# Designing a minibinder for a PadR domain protein

The target is the transcription regulator PadR N-terminal domain-containing protein.

Target sequence: MKKRKTNEKIEEEIKISERWIRSFTELYALLFFKANPDSSGYDICKFVESEYGFKISYSRIYPLLNELERKGIISVKEDTSKYPPKRVYRLTSRGIKKINQYRDVFLRFLEEI

Starting binder: MSLEEKVERAEKKLREGLEILDEAEEEREEGVKDPDVPEDAKEKFSLIIKLIKSQKKAVRFFIPATKALAIYVEENN

Backbone model:
């Protein structure tokens, strides 16, 4: 019983850590599309691996992009200028508001340190 | 210290933390492989390994997010 309570606490901590991962991934994707309009989810994964030396799995990035699209935070279109055609994204005005919410938290954090 | 300098200093410290987490993970992985370790202790080590991996991922995502945010702040001041 004591060992099971300890394991349950660790499992809960893992869930909290996953929320952080999701929030940071969201923030980065929004900023990426602001700086690189009409980019794909592949472009994010490629850039992160090139610049930071780690991979973002497609199973993490694409569900996030679908949710952001559903919420109107990013918009999508099909780029048919090359074969095969691909989905490309850009930030909306609602997306800019989301970045500014993150910015306000970030600036307050930097003021404290 | 400038915003850029603060962010780069923070990145350096976070990457040092990733190295410490790598070492902690390796220690637990050796415990999981040790035949003299009781099965219930191995289960705990496996959960701690999952937690360490999740924390490393969080740091890895935090670094590019904060660097990109610093650029955004500088461009929109």
């Amino acid at each position: 019983m004591k060992k099971r309570k300890t394991n349950e606490k660790i499992e809960e901590e893992i869930k909290i850590s996953e929320r952080w991962i999701r929030s940071f991934t969201e923030l980065y994707a929004l900023l990426f599309f602001k700086a690189n309009p009409d980019s794909s989810g592949y472009d994010i994964c490629k850039f992160v691996e090139s610049e930071y030396g780690f991979k973002i799995s497609y199973s993490r990035i694409y569900p996030l992009l679908n949710e952001l699209e559903r919420k109107g935070i990013i918009s999508v279109k099909e780029d048919t200028s090359k074969y095969p055609p691909k989905r490309v994204y850009r930030l909306t005005s609602r997306g800019i508001k989301k970045i500014n919410q993150y910015r306000d938290v970030f600036l307050r954090f930097l003021e404290e340190i | 210290m400038s915003l850029e300098e603060k962010v780069e200093r923070a990145e350096k410290k976070l990457r040092e933390g990733l190295e410490i987490l790598d070492e902690a993970e390796e220690e637990r992985e050796e415990g999981v492989k040790d035949p003299d370790v009781p099965e219930d202790a191995k289960e705990k080590f496996s959960l701690i390994i999952k937690l360490i991996k999740s924390q490393k991922k969080a740091v890895r995502f935090f670094i590019p997010a904060t660097k990109a945010l610093a650029i955004y702040v500088e461009e929109n001041n």

All structures and changes in binding described here are predictions, not measurements.

## Trial 1: Gln55Arg + Leu69Met

How do these replacements in the binder's second helix compare with the starting design?

Result: The variant ranks far better and becomes the reference. Gln55 only grazes target Ser17, whereas Arg55 hydrogen-bonds to it, packs against Trp20, and meets Glu13 with a salt bridge and a backbone hydrogen bond. Flexible Met69 keeps leucine's contacts and adds target Leu27 and Tyr102. Either replacement could drive the gain.

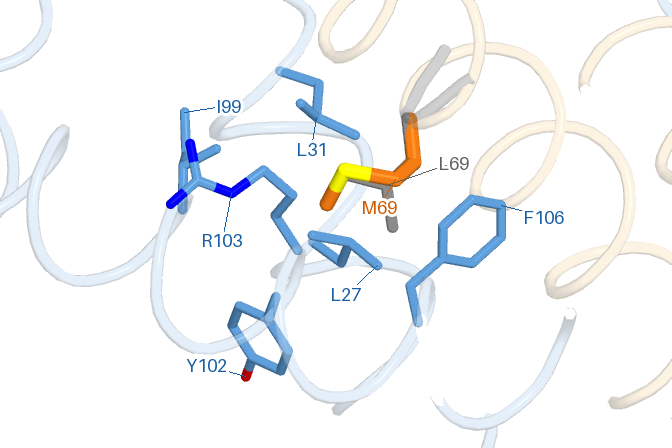
Leu69Met near target Leu27 and Tyr102, with the old side chain gray, the new orange and target residues blue. Only one of the repeated predictions is pictured each time, with dashes for its possible hydrogen bonds; the discussion ignores those that don't recur across predictions.

## Trial 2: Phe62Gln + Met69Leu

What happens when position 62 turns polar and leucine returns to 69?

Result: The design ranks about level, so the reference stays. Gln62 rests on target Phe24 as phenylalanine does, while Leu69 loses target Leu27 and Tyr102. The effects may be small or may cancel.

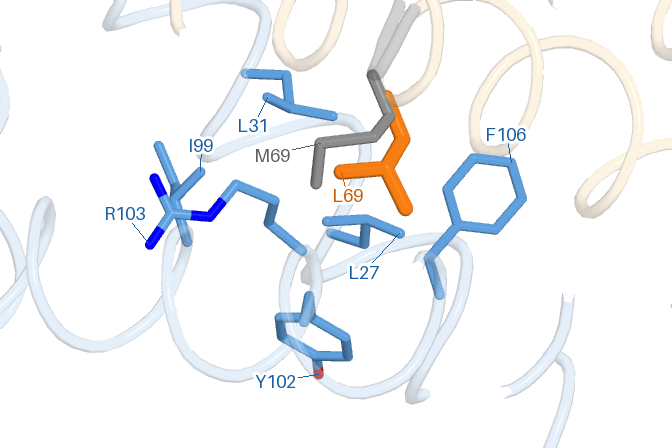
Met69Leu among target Leu27, Leu31, Tyr102 and Phe106.

## Trial 3: Arg55Gln + Phe62Met

What follows from removing a charge and an aromatic ring?

Result: This pair scores below the reference. Met62 adds target Phe109, but shorter, neutral Gln55 gives up the links to target Glu13 and Trp20, probably the greater effect.

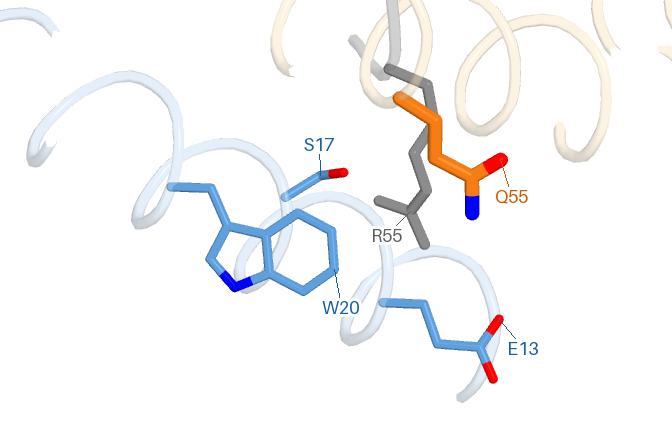
Arg55Gln beside target Glu13, Ser17 and Trp20.

## Trial 4: Arg55Leu + Arg60Pro

How does the second helix respond when both these arginines change?

Result: The variant ranks far worse, with no reliable pose. Leucine cannot reproduce the salt bridge to target Glu13. Proline replaces a residue lying against target Phe54 and, lacking a backbone amide hydrogen, may distort the helix.

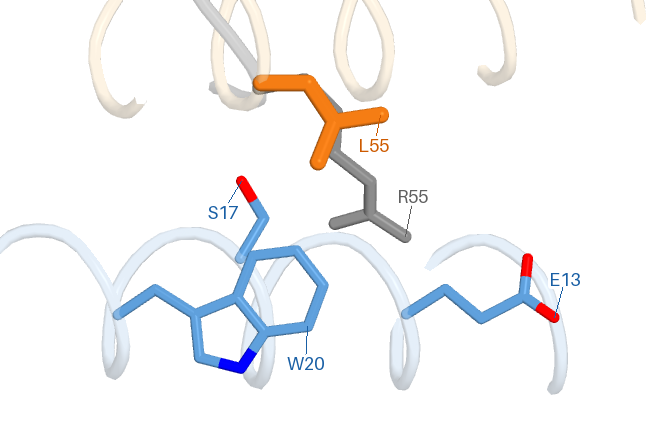
Arg55Leu with target Glu13, Ser17 and Trp20.

## Trial 5: Arg55Met + Pro64Gly

Where do methionine at 55 and glycine at 64 place the design?

Result: It scores far below the reference. Methionine is long but makes none of arginine's polar bonds. Pro64 nestles against target Tyr28, Tyr52 and Phe54, whereas glycine only skims the tyrosines.

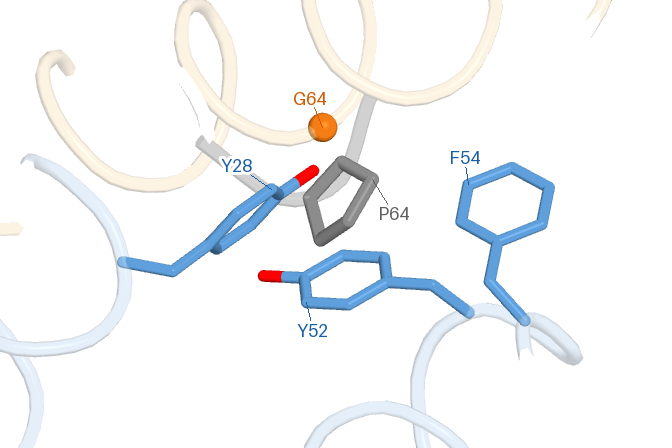
Pro64Gly beside target Tyr28, Tyr52 and Phe54.

## Trial 6: Val7Thr + Phe62Gln

What does a polar replacement in each helix do?

Result: The pair ranks better and is carried forward. On the first helix, Thr7, like valine, hardly reaches target Phe106 and Leu110. Gln62 keeps target Phe24, which binder Ala65 now also touches. These modest shifts do not clearly explain the gain.

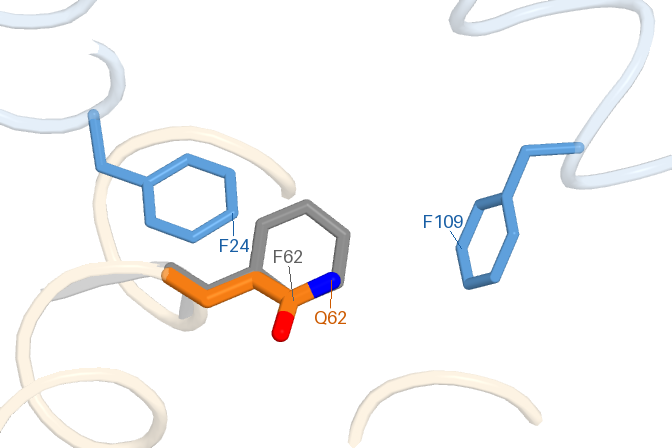
Phe62Gln near target Phe24 and Phe109.

## Trial 7: Pro64Gly + Met69Leu

How does glycine at 64 fare alongside leucine at 69?

Result: Together they rank far worse. Gly64 gives up proline's packing against target Tyr28, Tyr52 and Phe54, and Leu69 loses target Arg103. Thinner packing at both sites may be responsible.

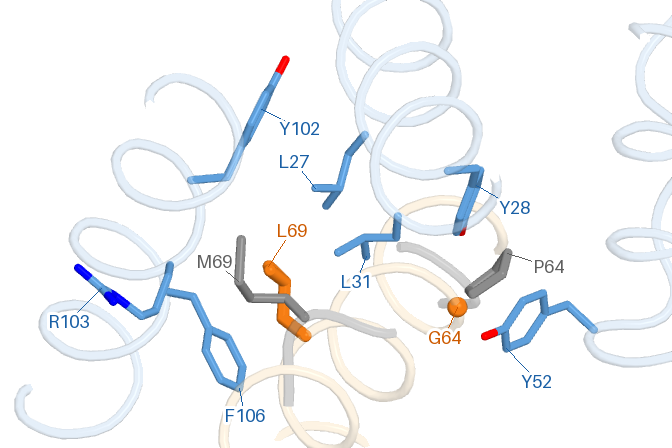
Pro64Gly + Met69Leu with target Tyr28, Tyr52, Arg103 and Phe106.

## Trial 8: Ser54Thr + Met69Leu

What comes of putting branched side chains at these second-helix positions?

Result: The design scores far below the reference. Thr54 trades serine's hydrogen bond to target Ser17 for packing against Ile14, Ser17 and Glu18. Neighbouring binder Arg55 loses its bond to the target Glu13 backbone, suggesting crowding. Leu69 again loses target Arg103.

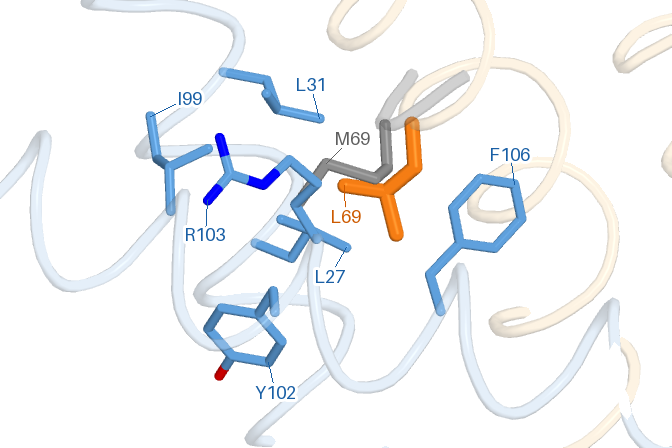
Met69Leu near target Leu27, Arg103 and Phe106.

## Trial 9: Asp40Asn + Lys57His + Lys67Ile

What happens when three charged residues along the second helix change?

Result: The variant ranks far worse and cannot be placed confidently. In the reference, binder Asp40 and Lys67 barely reach the target, while Lys57 lies on target Ile21, near the like-charged target Arg60. These contacts do not account for so large a drop.

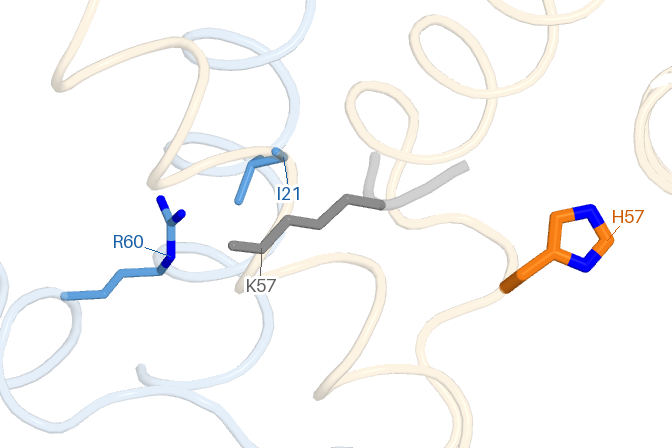
Lys57His overlaid on the reference pose, near target Ile21 and Arg60.

## Trial 10: Arg28Tyr + Pro64Gly

How does glycine at 64 fare with a tyrosine on the first helix?

Result: This design scores above the reference and replaces it. Binder position 28 makes no lasting target contact before or after. Gly64 again sheds packing, while binder Phe61 gains target Tyr28, as in trial 7. The contacts leave the gain unexplained, but proline is evidently dispensable in this combination.

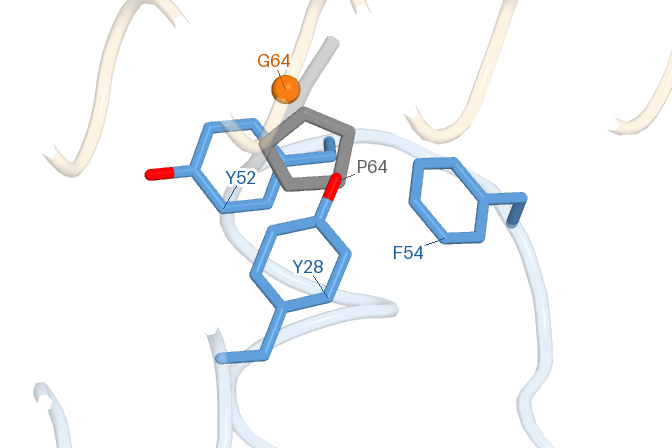
Pro64Gly facing target Tyr28, Tyr52 and Phe54.

## Trial 11: Ser54Tyr + Thr66Val

What is the effect of a ring at 54 and a nonpolar residue at 66?

Result: The pair ranks far worse. Tyr54 touches target Ile14 and hydrogen-bonds to Glu18 instead of Ser17, and Val66 settles against target Phe106. As in trial 8, binder Arg55 loses its bond to the target backbone, so bulk at 54 probably disturbs this polar network.

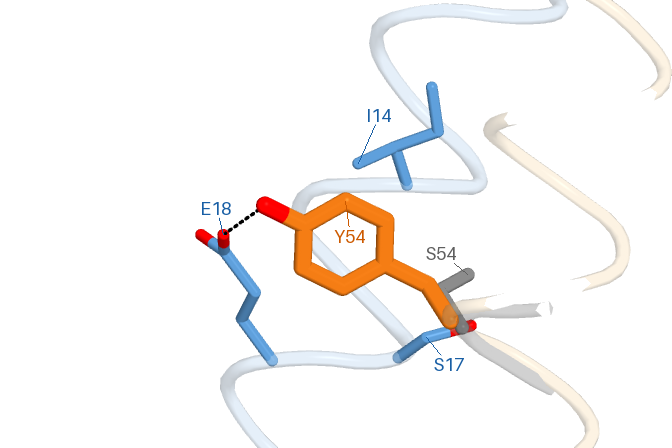
Ser54Tyr beside target Ile14, Ser17 and Glu18.

## Trial 12: Gln62Phe + Met69Leu

What if both positions return to their starting residues?

Result: The design scores far below the reference. Phe62 adds target Phe109, but Leu69 loses target Leu31. The binder's first helix also loses contacts with target Leu110 and Ile113, perhaps because the ring shifts it.

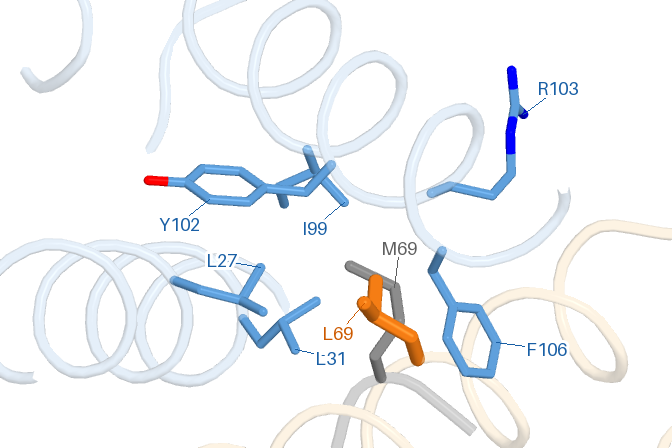
Met69Leu among target Leu27, Leu31 and Tyr102.

## Trial 13: Lys44Leu + Leu51Asn + Met69Leu

How does redistributing leucines along the second helix affect the ranking?

Result: The variant ranks worse. Leu44 loosens lysine's packing against target Thr6 and Ile10, and Leu69 loses target Leu31 and Arg103. Asn51 hydrogen-bonds to target Glu13, where leucine simply packs, but binder Ser54 and Arg55 each lose a hydrogen bond, possibly through local rearrangement.

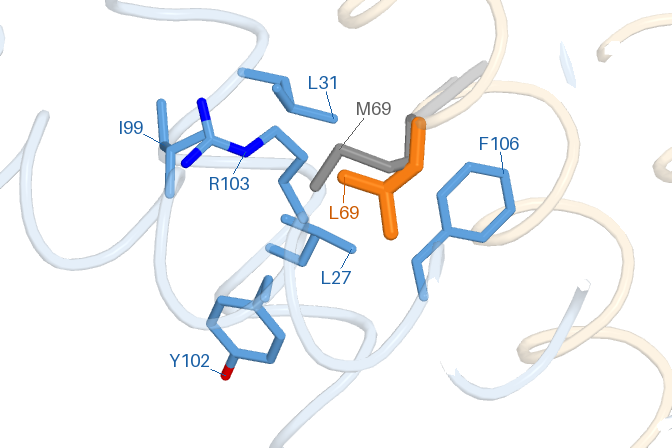
Met69Leu with target Leu31, Arg103 and Phe106.

## Trial 14: Phe61Ile + Gly64Lys

What follows when position 61 shrinks and position 64 grows?

Result: This combination scores below the reference. Lys64 reaches target Tyr28, Glu51 and Tyr52, hydrogen-bonding to the Glu51 backbone. Ile61 gains target Tyr52 but loses Tyr28 and Ile56, suggesting that a broad ring suits this largely aromatic patch.

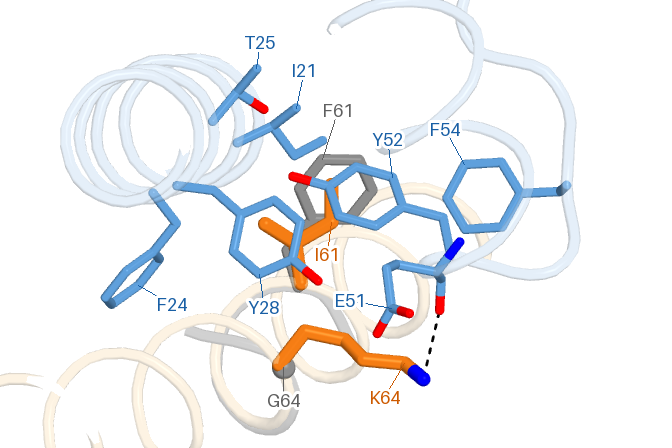
Phe61Ile + Gly64Lys near target Phe24, Tyr28, Glu51 and Tyr52.

## Trial 15: Arg55Gln + Gln62Met + Met69Leu

What happens if trial 1 is reversed with methionine at 62?

Result: The design ranks far worse. Gln55 forfeits arginine's bonds to target Glu13 and Ser17, and Leu69 loses target Tyr102. Met62 keeps target Phe24, but first-helix contacts disappear as in trial 12. Any of these losses may contribute.

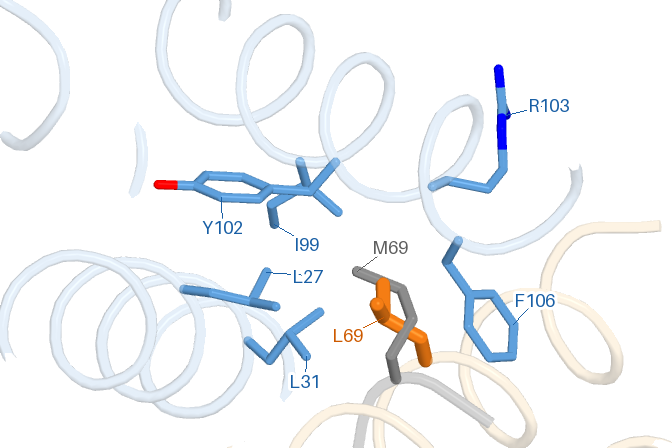
Met69Leu beside target Leu27, Tyr102 and Phe106.

## Trial 16: Lys50Tyr + Arg55Lys

How do a ring at 50 and a different positive residue at 55 compare with the reference?

Result: They score below it. Tyr50 touches target Ile14 just as lysine does. Lys55 retains the salt bridge to target Glu13 but none of arginine's other contacts, so the flat, multi-donor guanidinium group probably offers more than charge.

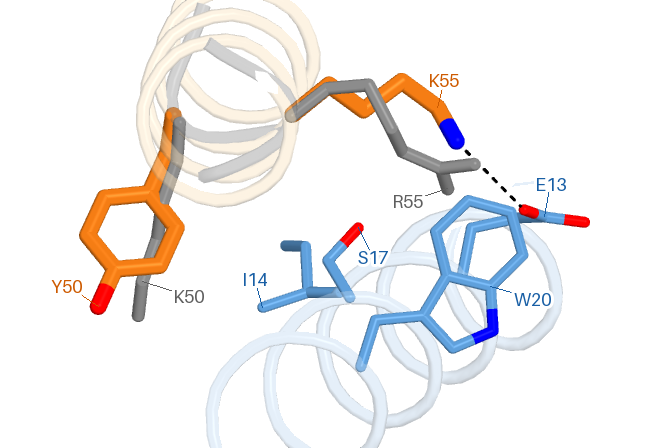
Lys50Tyr + Arg55Lys with target Glu13, Ile14, Ser17 and Trp20.

## Trial 17: Lys44Leu + Phe61Tyr + Gln62His

Where do leucine at 44 and polar rings at 61 and 62 place the design?

Result: It ranks better and becomes the reference. Tyr61 preserves phenylalanine's contacts, His62 adds target Phe109 to Phe24, and Leu44 touches the target less than lysine does. Histidine's compact ring may suit those phenylalanines, though its contribution is not isolated.

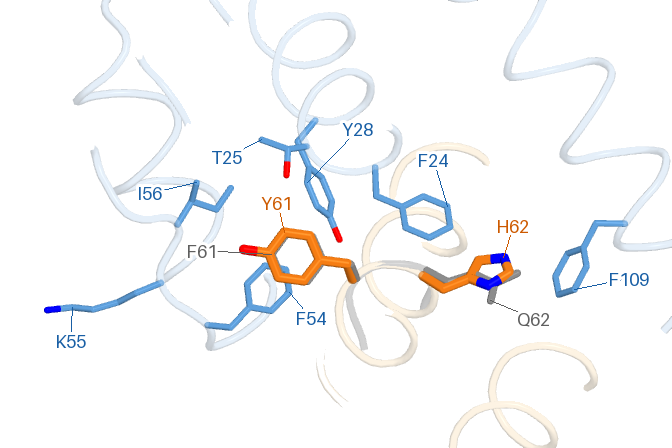
Phe61Tyr + Gln62His among target Phe24, Tyr28, Phe54 and Phe109.

## Trial 18: Lys67Ala + Ala70Pro

What do alanine and proline do late in the second helix?

Result: The variant scores far below the reference, and its pose is uncertain. Alanine lacks the long chain that Lys67 lays against target Tyr52. Ala70 only brushes target Phe106, but proline there may bend the helix beside binder Met69.

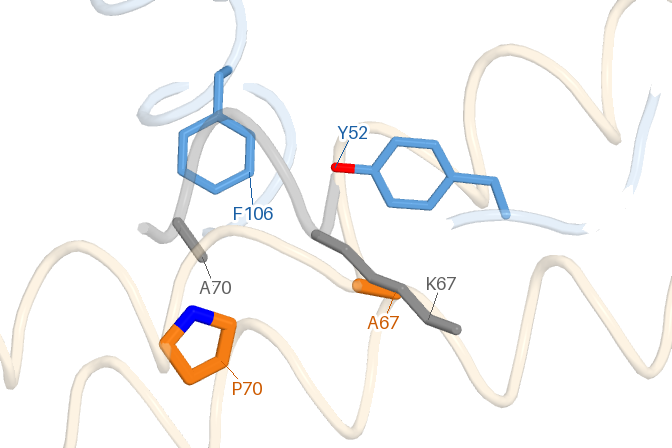
Lys67Ala + Ala70Pro superimposed on the reference pose, near target Tyr52 and Phe106.

## Trial 19: Leu47Glu + Tyr61Glu

How does the design respond to two new glutamates?

Result: It ranks far worse, with no dependable pose. Leu47 normally lies against target Asn7, Ile10 and Glu11, where glutamate may be repelled. Glu61 would put a charge in the hydrophobic patch around target Ile21, Phe24 and Phe54, probably at a steep desolvation cost.

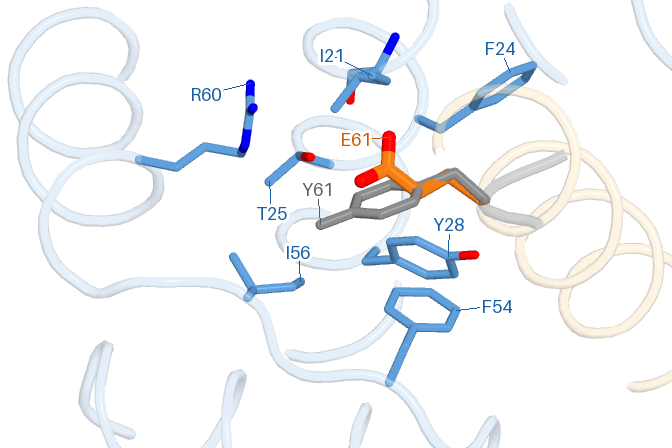
Tyr61Glu laid onto the reference pose, among target Ile21, Phe24 and Phe54.

## The final design

The best design comes from trial 17 and ranks far better than the start. It carries Val7Thr + Arg28Tyr + Lys44Leu + Gln55Arg + Phe61Tyr + Phe62His + Pro64Gly + Leu69Met, and its interface is predicted with confidence.

Final binder: MSLEEKTERAEKKLREGLEILDEAEEEYEEGVKDPDVPEDAKELFSLIIKLIKSRKKAVRYHIGATKAMAIYVEENN

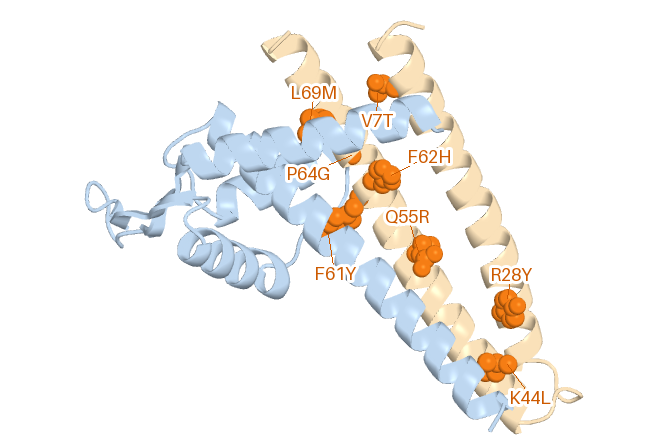
The final complex, with the target pale blue, the binder pale orange and side chains that differ from the start as orange spheres.

## What this target wants

The predictions favor an interface carried by the binder's second helix, with the first helix covering target Phe109, Leu110 and Ile113. Because replacements always come in groups, preferences at single positions are inferences.

At the polar site around target Glu13 and Ser17, they favor arginine at binder position 55 beside a small serine at 54, with Leu47 and Leu51 packing nearby. Position 61 suits an aromatic ring spanning target Ile21, Phe24, Tyr28 and Phe54. Methionine is preferred at 69, against target Leu27, Tyr102 and Phe106, since variants restoring leucine at best draw level. Binder position 62 accepts glutamine or histidine, while glycine at 64 depends on its context.

The predictions argue against replacing binder Arg55, enlarging Ser54, placing acids at 47 and 61, or adding prolines to the second helix.